Mutating a nanobody against HPr

The target is the phosphotransferase system phosphocarrier protein HPr from Eubacteriales.

Target sequence: MVRFEYTVTDENGIHARPAGMLVNCAKGYRSQVRIRFGEKEADAKRILSVMSLGARKDGVLAFEVCGEDEEAAAEGILGFCRAHL

Starting nanobody: DVQLVESGGGLVQPGGSLRLSCAASGFDFVILEMGWFRQAPGKEREFIGAINLSSGSTYYAVSEKGRFTISRDNSKNTLYLQMNSLRPEDTAVYYCAAEVKDYRSGEPSYSLYWGQGTLVTVSS

Predicted complex (target, then binder):
């Protein structure tokens, strides 16, 4: 299992477009990907679940990646966050 | 393409109830989840809740406090939002959303489709 945090820098937080892009990135991996934001939790492979977090700029997302490709998934998803969130 | 059409909005008094509907239509698509959002004047679009169409599992924004219930009619491809104990702060445009798997291009892609929205006004 791989854990990492990311602080959102997008002025609009995680809105529909970046949420869809994150999900398409995460679906490319076999690992399960969970995101926590405060007391909320989401499945990074479901667009509506990601949007349910209500994450805003400066919000801290805690990722938990678990599976056979967890190292590659964690690296890819963190890279996505840095590029798009 | 997927088309989502909301209906059931209108003027209602505080404490009242409304049921919103969202009819999904189109071809060459698979809908994975459907959900409801709302946008009050001057505010950002806010998540209400969603349902997974395969499992039937629902989940809601923490703030909804059990006043809103999401359900569906599989035979009609229709999503519902039952809203009870309505308050003036529930005044908003309510949007249906669907996560769709598009397989027309040969490789799967996943995207969110929106309806045009239906206005709900809660006012005495």
């Amino acid at each position: 299992m791989v854990r990492f945090e990311y602080t959102v820098t997008d002025e609009n937080g995680i809105h529909a477009r970046p949420a869809g892009m994150l999900v398409n990135c995460a679906k490319g991996y076999r690992s399960q990907v969970r995101i926590r934001f405060g007391e909320k939790e989401a499945d990074a492979k479901r667009i509506l679940s990601v949007m349910s977090l209500g994450a805003r700029k400066d919000g801290v997302l805690a990722f938990e990646v678990c599976g056979e490709d967890e190292e590659a998934a964690a690296e890819g998803i963190l890279g996505f966050c840095r590029a798009h969130l | 393409d997927v088309q989502l059409v909301e209906s059931g909005g209108g003027l209602v008094q505080p404490g009242g109830s409304l049921r919103l509907s969202c009819a999904a239509s189109g071809f060459d698509f698979v809908i994975l989840e459907m959900g409801w959002f709302r946008q009050a004047p001057g505010k950002e679009r806010e998540f209400i809740g969603a349902i997974n169409l395969s499992s039937g599992s629902t989940y809601y924004a923490v703030s909804e406090k059990g006043r809103f219930t999401i359900s569906r009619d599989n035979s009609k491809n229709t999503l519902y939002l039952q809203m009870n104990s309505l308050r003036p702060e529930d005044t908003a445009v309510y949007y249906c959303a669907a996560e769709v798997k598009d397989y027309r291009s040969g490789e799967p892609s996943y995207s969110l489709y929106w309806g045009q929205g239906t206005l709900v006004t809660v006012s005495s």

All structures and binding outcomes here are computed predictions, not measurements.

Mutant 1. Glu33→Arg plus Gly35→Asp, in CDR1 (numbered sequentially along the chain), sends predicted binding sharply downward. In the starting nanobody, Glu33 forms a salt bridge with target Arg46, and Gly35 just grazes target Leu48. The mutant has no reliable pose. Arginine facing arginine could be to blame, as could a carboxylate beside a leucine. The starting design remains the template.

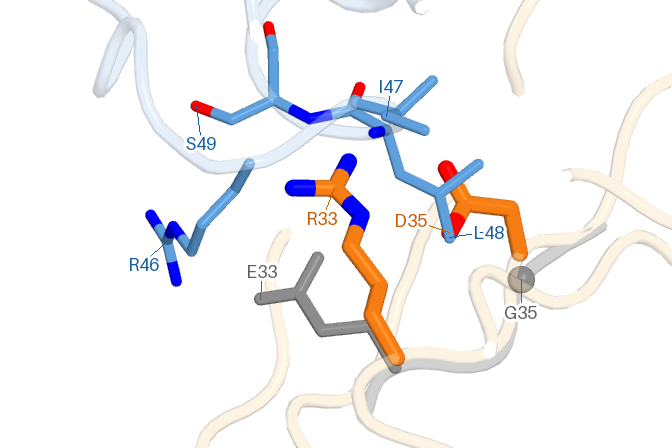
Glu33→Arg and Gly35→Asp laid onto the earlier pose near target Arg46, Ile47, Leu48 and Ser49, with old side chains gray, new ones orange and target residues blue. In every panel, a dashed line is a polar contact in that particular model; the text counts only contacts that most of the models share.

Mutant 2. Predicted affinity after Asn52→Glu in CDR2 and Ser109→Ile in CDR3 stands above that of the template. Before and after, position 52 only brushes target Arg46, and position 109 only brushes target Asn24. An acid near Arg46 may offer some attraction, but the contacts don't explain the gain. Both mutations enter the template.

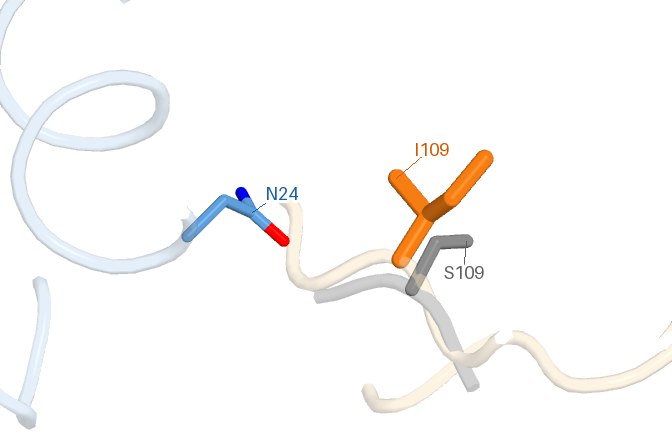
Ser109→Ile beside target Asn24.

Mutant 3. With Glu99→Trp and Leu112→Met, both in CDR3, modelled affinity is lower than the template's. Glu99 lies against target Arg46 and Ile47 and hydrogen-bonds to the Ile47 backbone, whereas Trp99 meets target Gly20 and Ile47 without that bond. Met112 keeps target Leu48 and Met51 but drops Ile47. The pose shifts, and despite some new contacts, binder Glu33 loses its salt bridge and binder Tyr59 its hydrogen bond to target Ser49. Neither mutation is kept.

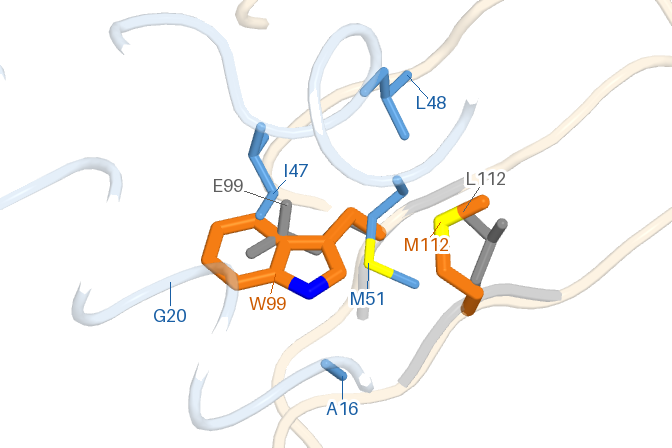
Glu99→Trp and Leu112→Met near target Ala16, Gly20, Ile47, Leu48 and Met51, with the old binder laid onto the new pose.

Mutant 4. Here Leu112→Phe greatly lowers predicted binding. Leucine nestles against Ile47, Leu48 and Met51 on a target helix, while phenylalanine trades Ile47 for Ala16. The nanobody shifts, breaking its Glu33 salt bridge and pulling framework Phe37 off target Leu48 and Met51. The rigid ring seems too bulky for this spot, even though it is hydrophobic. The template is unchanged.

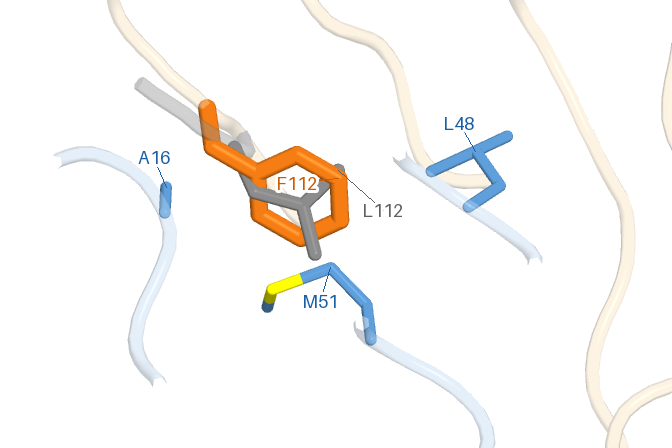
Leu112→Phe near target Ala16, Leu48 and Met51, with the old binder laid onto the new pose.

Mutant 5. For Tyr59→Phe in CDR2 with Tyr110→Trp in CDR3, the predicted direction of binding is steeply downward. Tyr59 hydrogen-bonds to the backbone of target Ser49. Tyr110 rests on target Asn24 and Lys27, with its own backbone bonded to Asn24. The mutant cannot be placed with confidence. Losing the Tyr59 hydroxyl is a plausible cause, but so is the larger ring at 110. Both mutations are dropped.

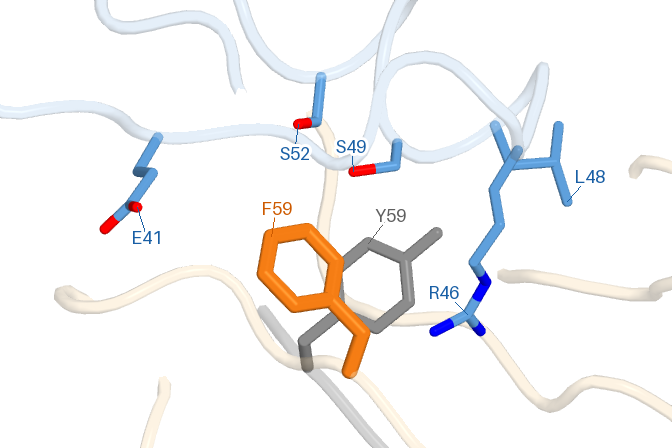
Tyr59→Phe with target Glu41, Arg46, Leu48, Ser49 and Ser52.

Mutant 6. Expected affinity after Leu112→Lys stands far below the template's. No dependable pose emerges, so there are no new contacts to read. The leucine's partners, target Ile47, Leu48 and Met51, are all nonpolar, and a lysine there would presumably shed water with no opposite charge to compensate. The template stays as it is.

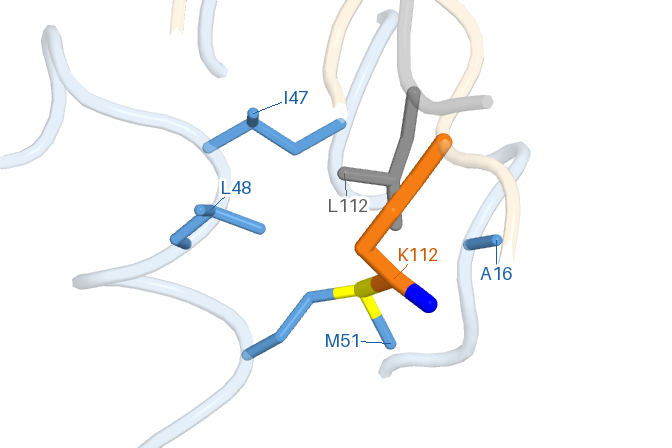
Leu112→Lys with target Ala16, Ile47, Leu48 and Met51.

Mutant 7. The Glu99→Val mutant has higher predicted affinity than the template. Valine gives up the hydrogen bond to target Ile47 and sits against Ile47 and Leu48. The pose shifts, so binder Leu32 and Glu33 now touch Ile47, and Glu33 takes over bonding to its backbone. A compact hydrophobe apparently suits this patch well enough to outweigh the losses, which include the Glu33 salt bridge and binder Tyr110's bond to target Asn24. Val99 joins the template.

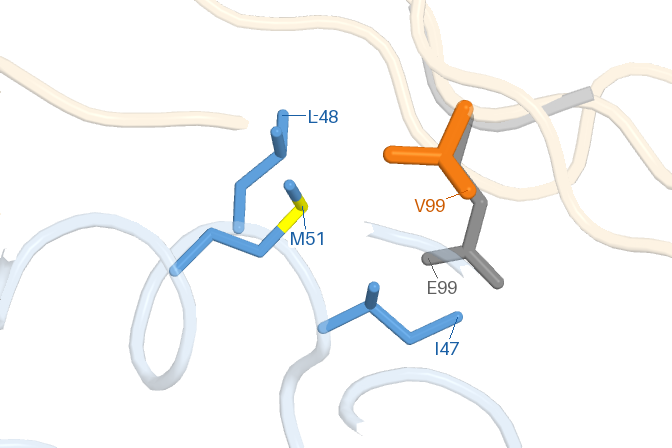
Glu99→Val near target Ile47, Leu48 and Met51, with the old binder laid onto the new pose.

Mutant 8. Here Glu52→Ser, with Ser111→Thr in CDR3, cuts computed binding severely. In the current pose, Glu52 forms salt bridges with target Lys27 and Arg46, while the short, neutral serine finds no lasting partner. Position 111 only skims target Ala16 either way. The lost charge pairing is the likelier cause, although it isn't tested alone. Neither mutation is carried forward.

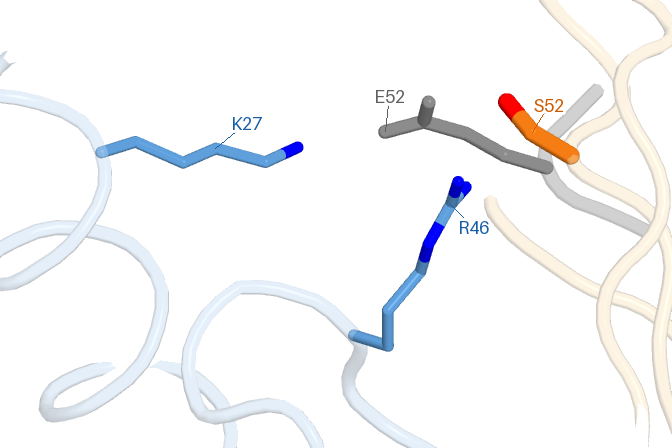
Glu52→Ser with target Lys27 and Arg46.

Mutant 9. Ser57→Asp in CDR2 plus Leu112→Ala moves predicted binding upward. Ser57's hydrogen bond to target Arg46 becomes a salt bridge with Asp57. Leu112 by now leans only on target Met51, and alanine makes just glancing contact with Met51 and Ala16. The added charge pair may be the benefit, with the leucine having become dispensable, but their effects can't be separated. Both go into the template.

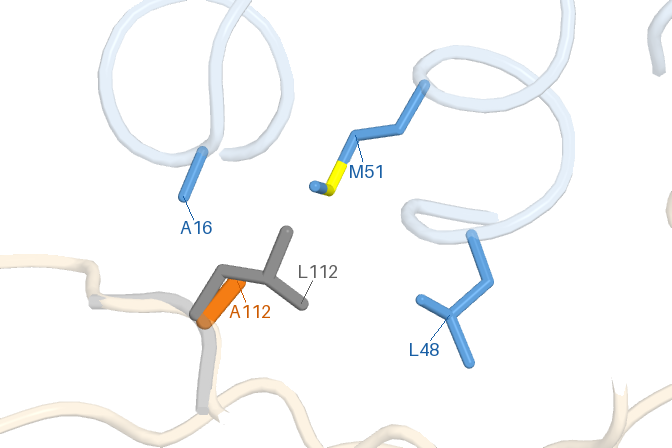
Leu112→Ala with target Ala16, Leu48 and Met51.

Mutant 10. Modelled affinity after Val99→Leu and Tyr110→Trp falls far below the template's. Leu99 keeps target Ile47 but loses Leu48. Tyr110 now covers target Arg17, Gly20, Met21 and Ile47, and tryptophan gives up the last two while picking up Ala16. Binder Leu32 also loses Ile47, and Glu33 loses its bond to that residue's backbone. The larger side chains may be prying CDR1 away. The template keeps Val99 and Tyr110.

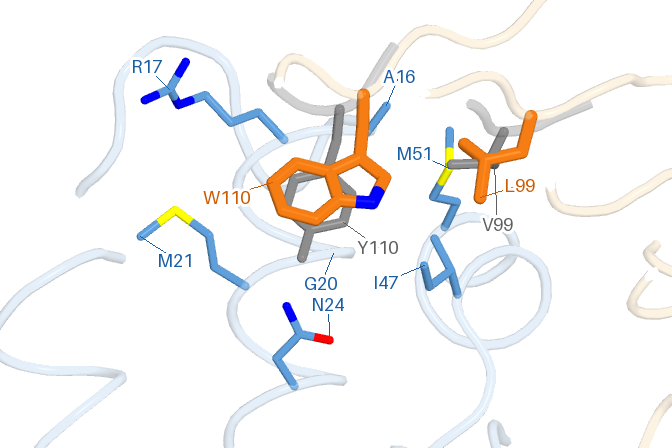
Val99→Leu and Tyr110→Trp with target Ala16, Arg17, Gly20, Met21, Asn24, Ile47 and Met51.

Mutant 11. With Asp28→Thr in CDR1, predicted affinity is similar to the template's. Neither side chain makes a persistent contact with the target, which probably explains why removing this charge matters so little. The template retains Asp28.

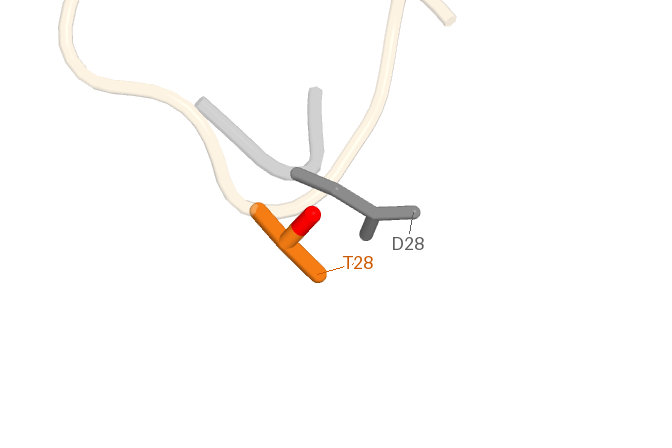
Asp28→Thr, with no target residue close enough to draw.

Mutant 12. Here Glu52→Trp with Ser111→Phe strongly reduces expected binding. Trp52 lies against target Lys27 and Ile47 but cannot reproduce the salt bridges to Lys27 and Arg46. Phe111, like serine, hardly reaches target Ala16. Binder Leu32 also leaves Ile47, and binder Tyr59 loses its bond to the target Leu48 backbone. Aromatic surface looks like a poor substitute for charge at 52, and the pair is discarded.

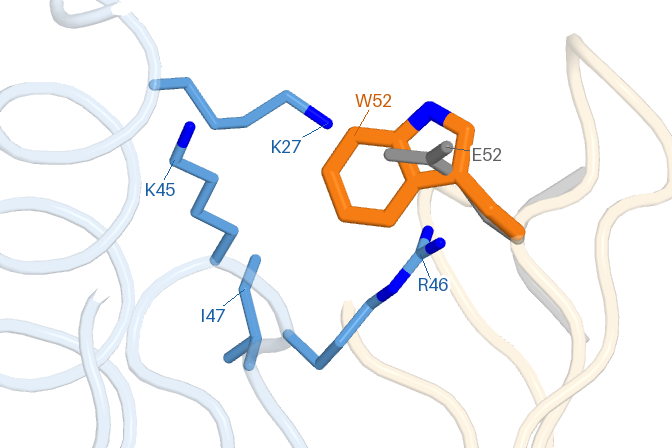
Glu52→Trp with target Lys27, Lys45, Arg46 and Ile47.

Mutant 13. Ser111→Trp takes predicted binding downward. Where serine only grazes target Ala16, tryptophan spreads across Ala16, Ile47, Leu48 and Met51, but the nanobody adopts a different pose. Burying the indole probably comes at the expense of the existing fit, so more contact at one residue needn't mean a better interface. Ser111 stays.

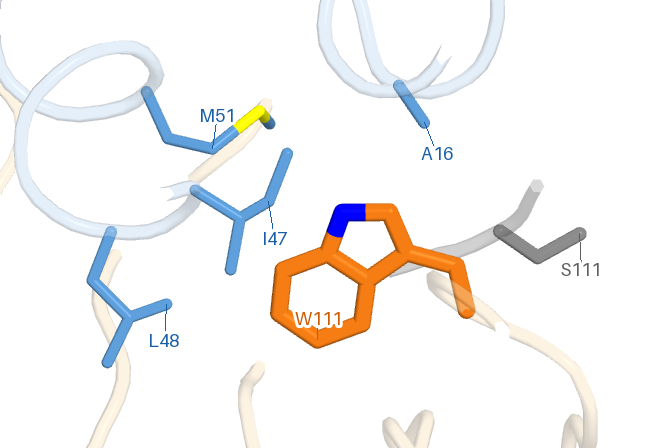
Ser111→Trp with target Ala16, Ile47, Leu48 and Met51.

Mutant 14. Computed affinity after Val99→Phe stands below that of the template. The ring keeps target Ile47 and reaches Ala16, Gly20 and Met51, but lets go of Leu48. Binder Phe37 also loses Leu48, and binder Tyr110 loses Ile47. As in the mutants carrying tryptophan or leucine here, extra bulk seems to disturb the surrounding contacts. Val99 remains.

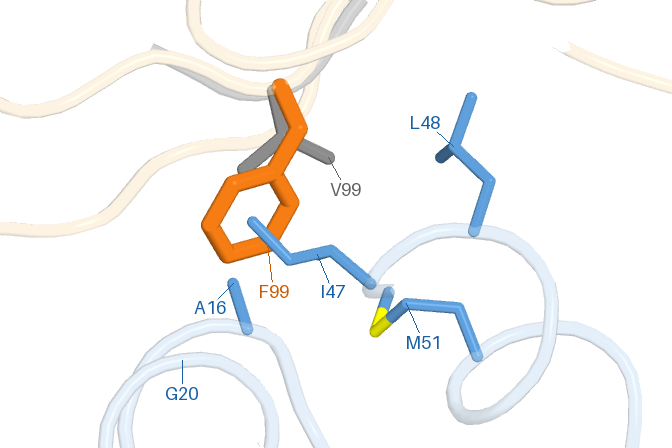
Val99→Phe with target Ala16, Gly20, Ile47, Leu48 and Met51.

Mutant 15. The mutant with Glu52→Lys and Tyr110→Asn has much lower predicted affinity than the template. Lys52 replaces the salt bridges with a positive charge close to target Lys27, and binder Asp57 loses its bridge to target Arg46. Asn110 touches only target Ala16, abandoning the tyrosine's broad footprint. Repulsion and lost packing may both contribute, and neither mutation is kept.

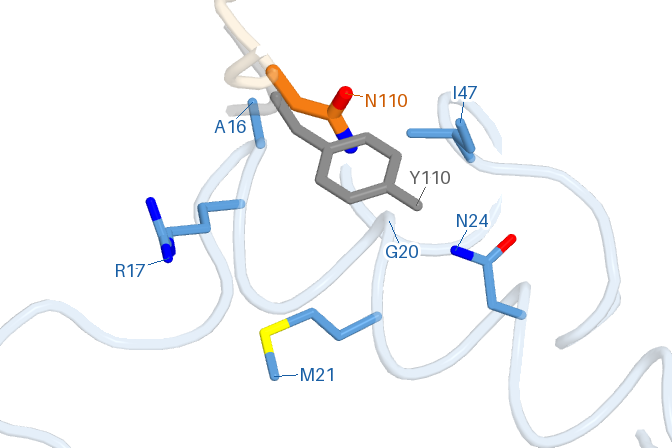
Tyr110→Asn with target Ala16, Arg17, Gly20, Met21, Asn24 and Ile47.

Mutant 16. Here Glu33→Tyr with Tyr59→Asp lowers predicted binding drastically. In the template, Glu33 hydrogen-bonds to the backbone of target Ile47 and Leu48, Tyr59 does the same at Leu48 and Ser49, and both rest against Arg46. The mutant yields no trustworthy pose, plausibly because a bulky ring at 33 and a short acid at 59 cannot recreate that geometry. The template is unchanged.

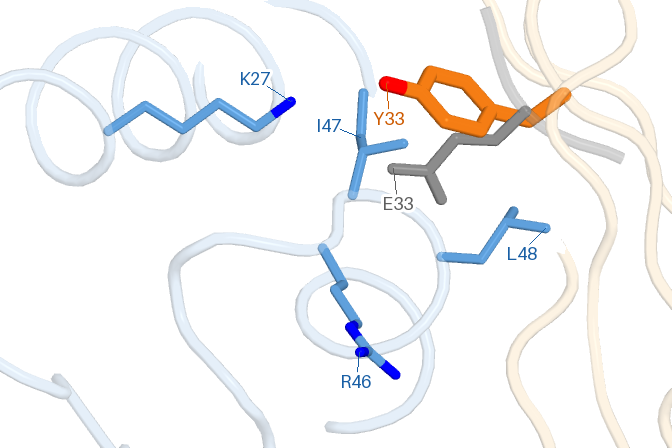
Glu33→Tyr with target Lys27, Arg46, Ile47 and Leu48.

The best design overall is mutant 9, which carries Asn52→Glu, Ser57→Asp, Glu99→Val, Ser109→Ile and Leu112→Ala. It is predicted to bind far better than the starting nanobody, and its interface is modelled with confidence.

Final sequence: DVQLVESGGGLVQPGGSLRLSCAASGFDFVILEMGWFRQAPGKEREFIGAIELSSGDTYYAVSEKGRFTISRDNSKNTLYLQMNSLRPEDTAVYYCAAVVKDYRSGEPIYSAYWGQGTLVTVSS

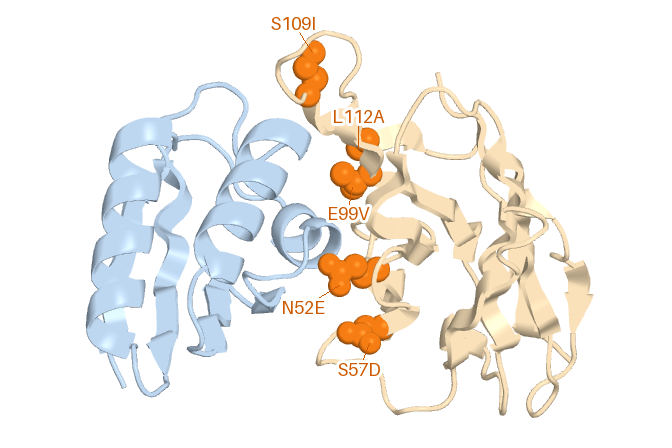
The whole final complex, with the target pale blue, the binder pale orange and side chains that differ from the start as orange spheres.

Against this target, the predictions favor a snug hydrophobic fit around its Ile47 and Leu48, supplied by binder Leu32, Phe37, Phe47, Ala50 and Val99. Valine at 99 is the only gain traced to a single mutation. The target backbone from Ile47 to Ser49 takes hydrogen bonds from binder Glu33 and Tyr59, while binder Tyr110 covers the target helix at Arg17, Gly20 and Met21. Every mutant replacing one of those three residues fares far worse, though each also carries a second mutation.

Around that core, the predictions favor acids facing the target's basic residues: Glu52 toward Lys27 and Arg46, and Asp57 toward Arg46. Binder Glu44 and Glu107 likewise pair with target Lys40 and Arg17, although neither is tested by mutation. The models argue against positive charge at binder positions 33, 52 and 112, against removing the acid at 52, and against large aromatics at 99, 111 and 112, where small side chains appear to let the rest of the interface settle.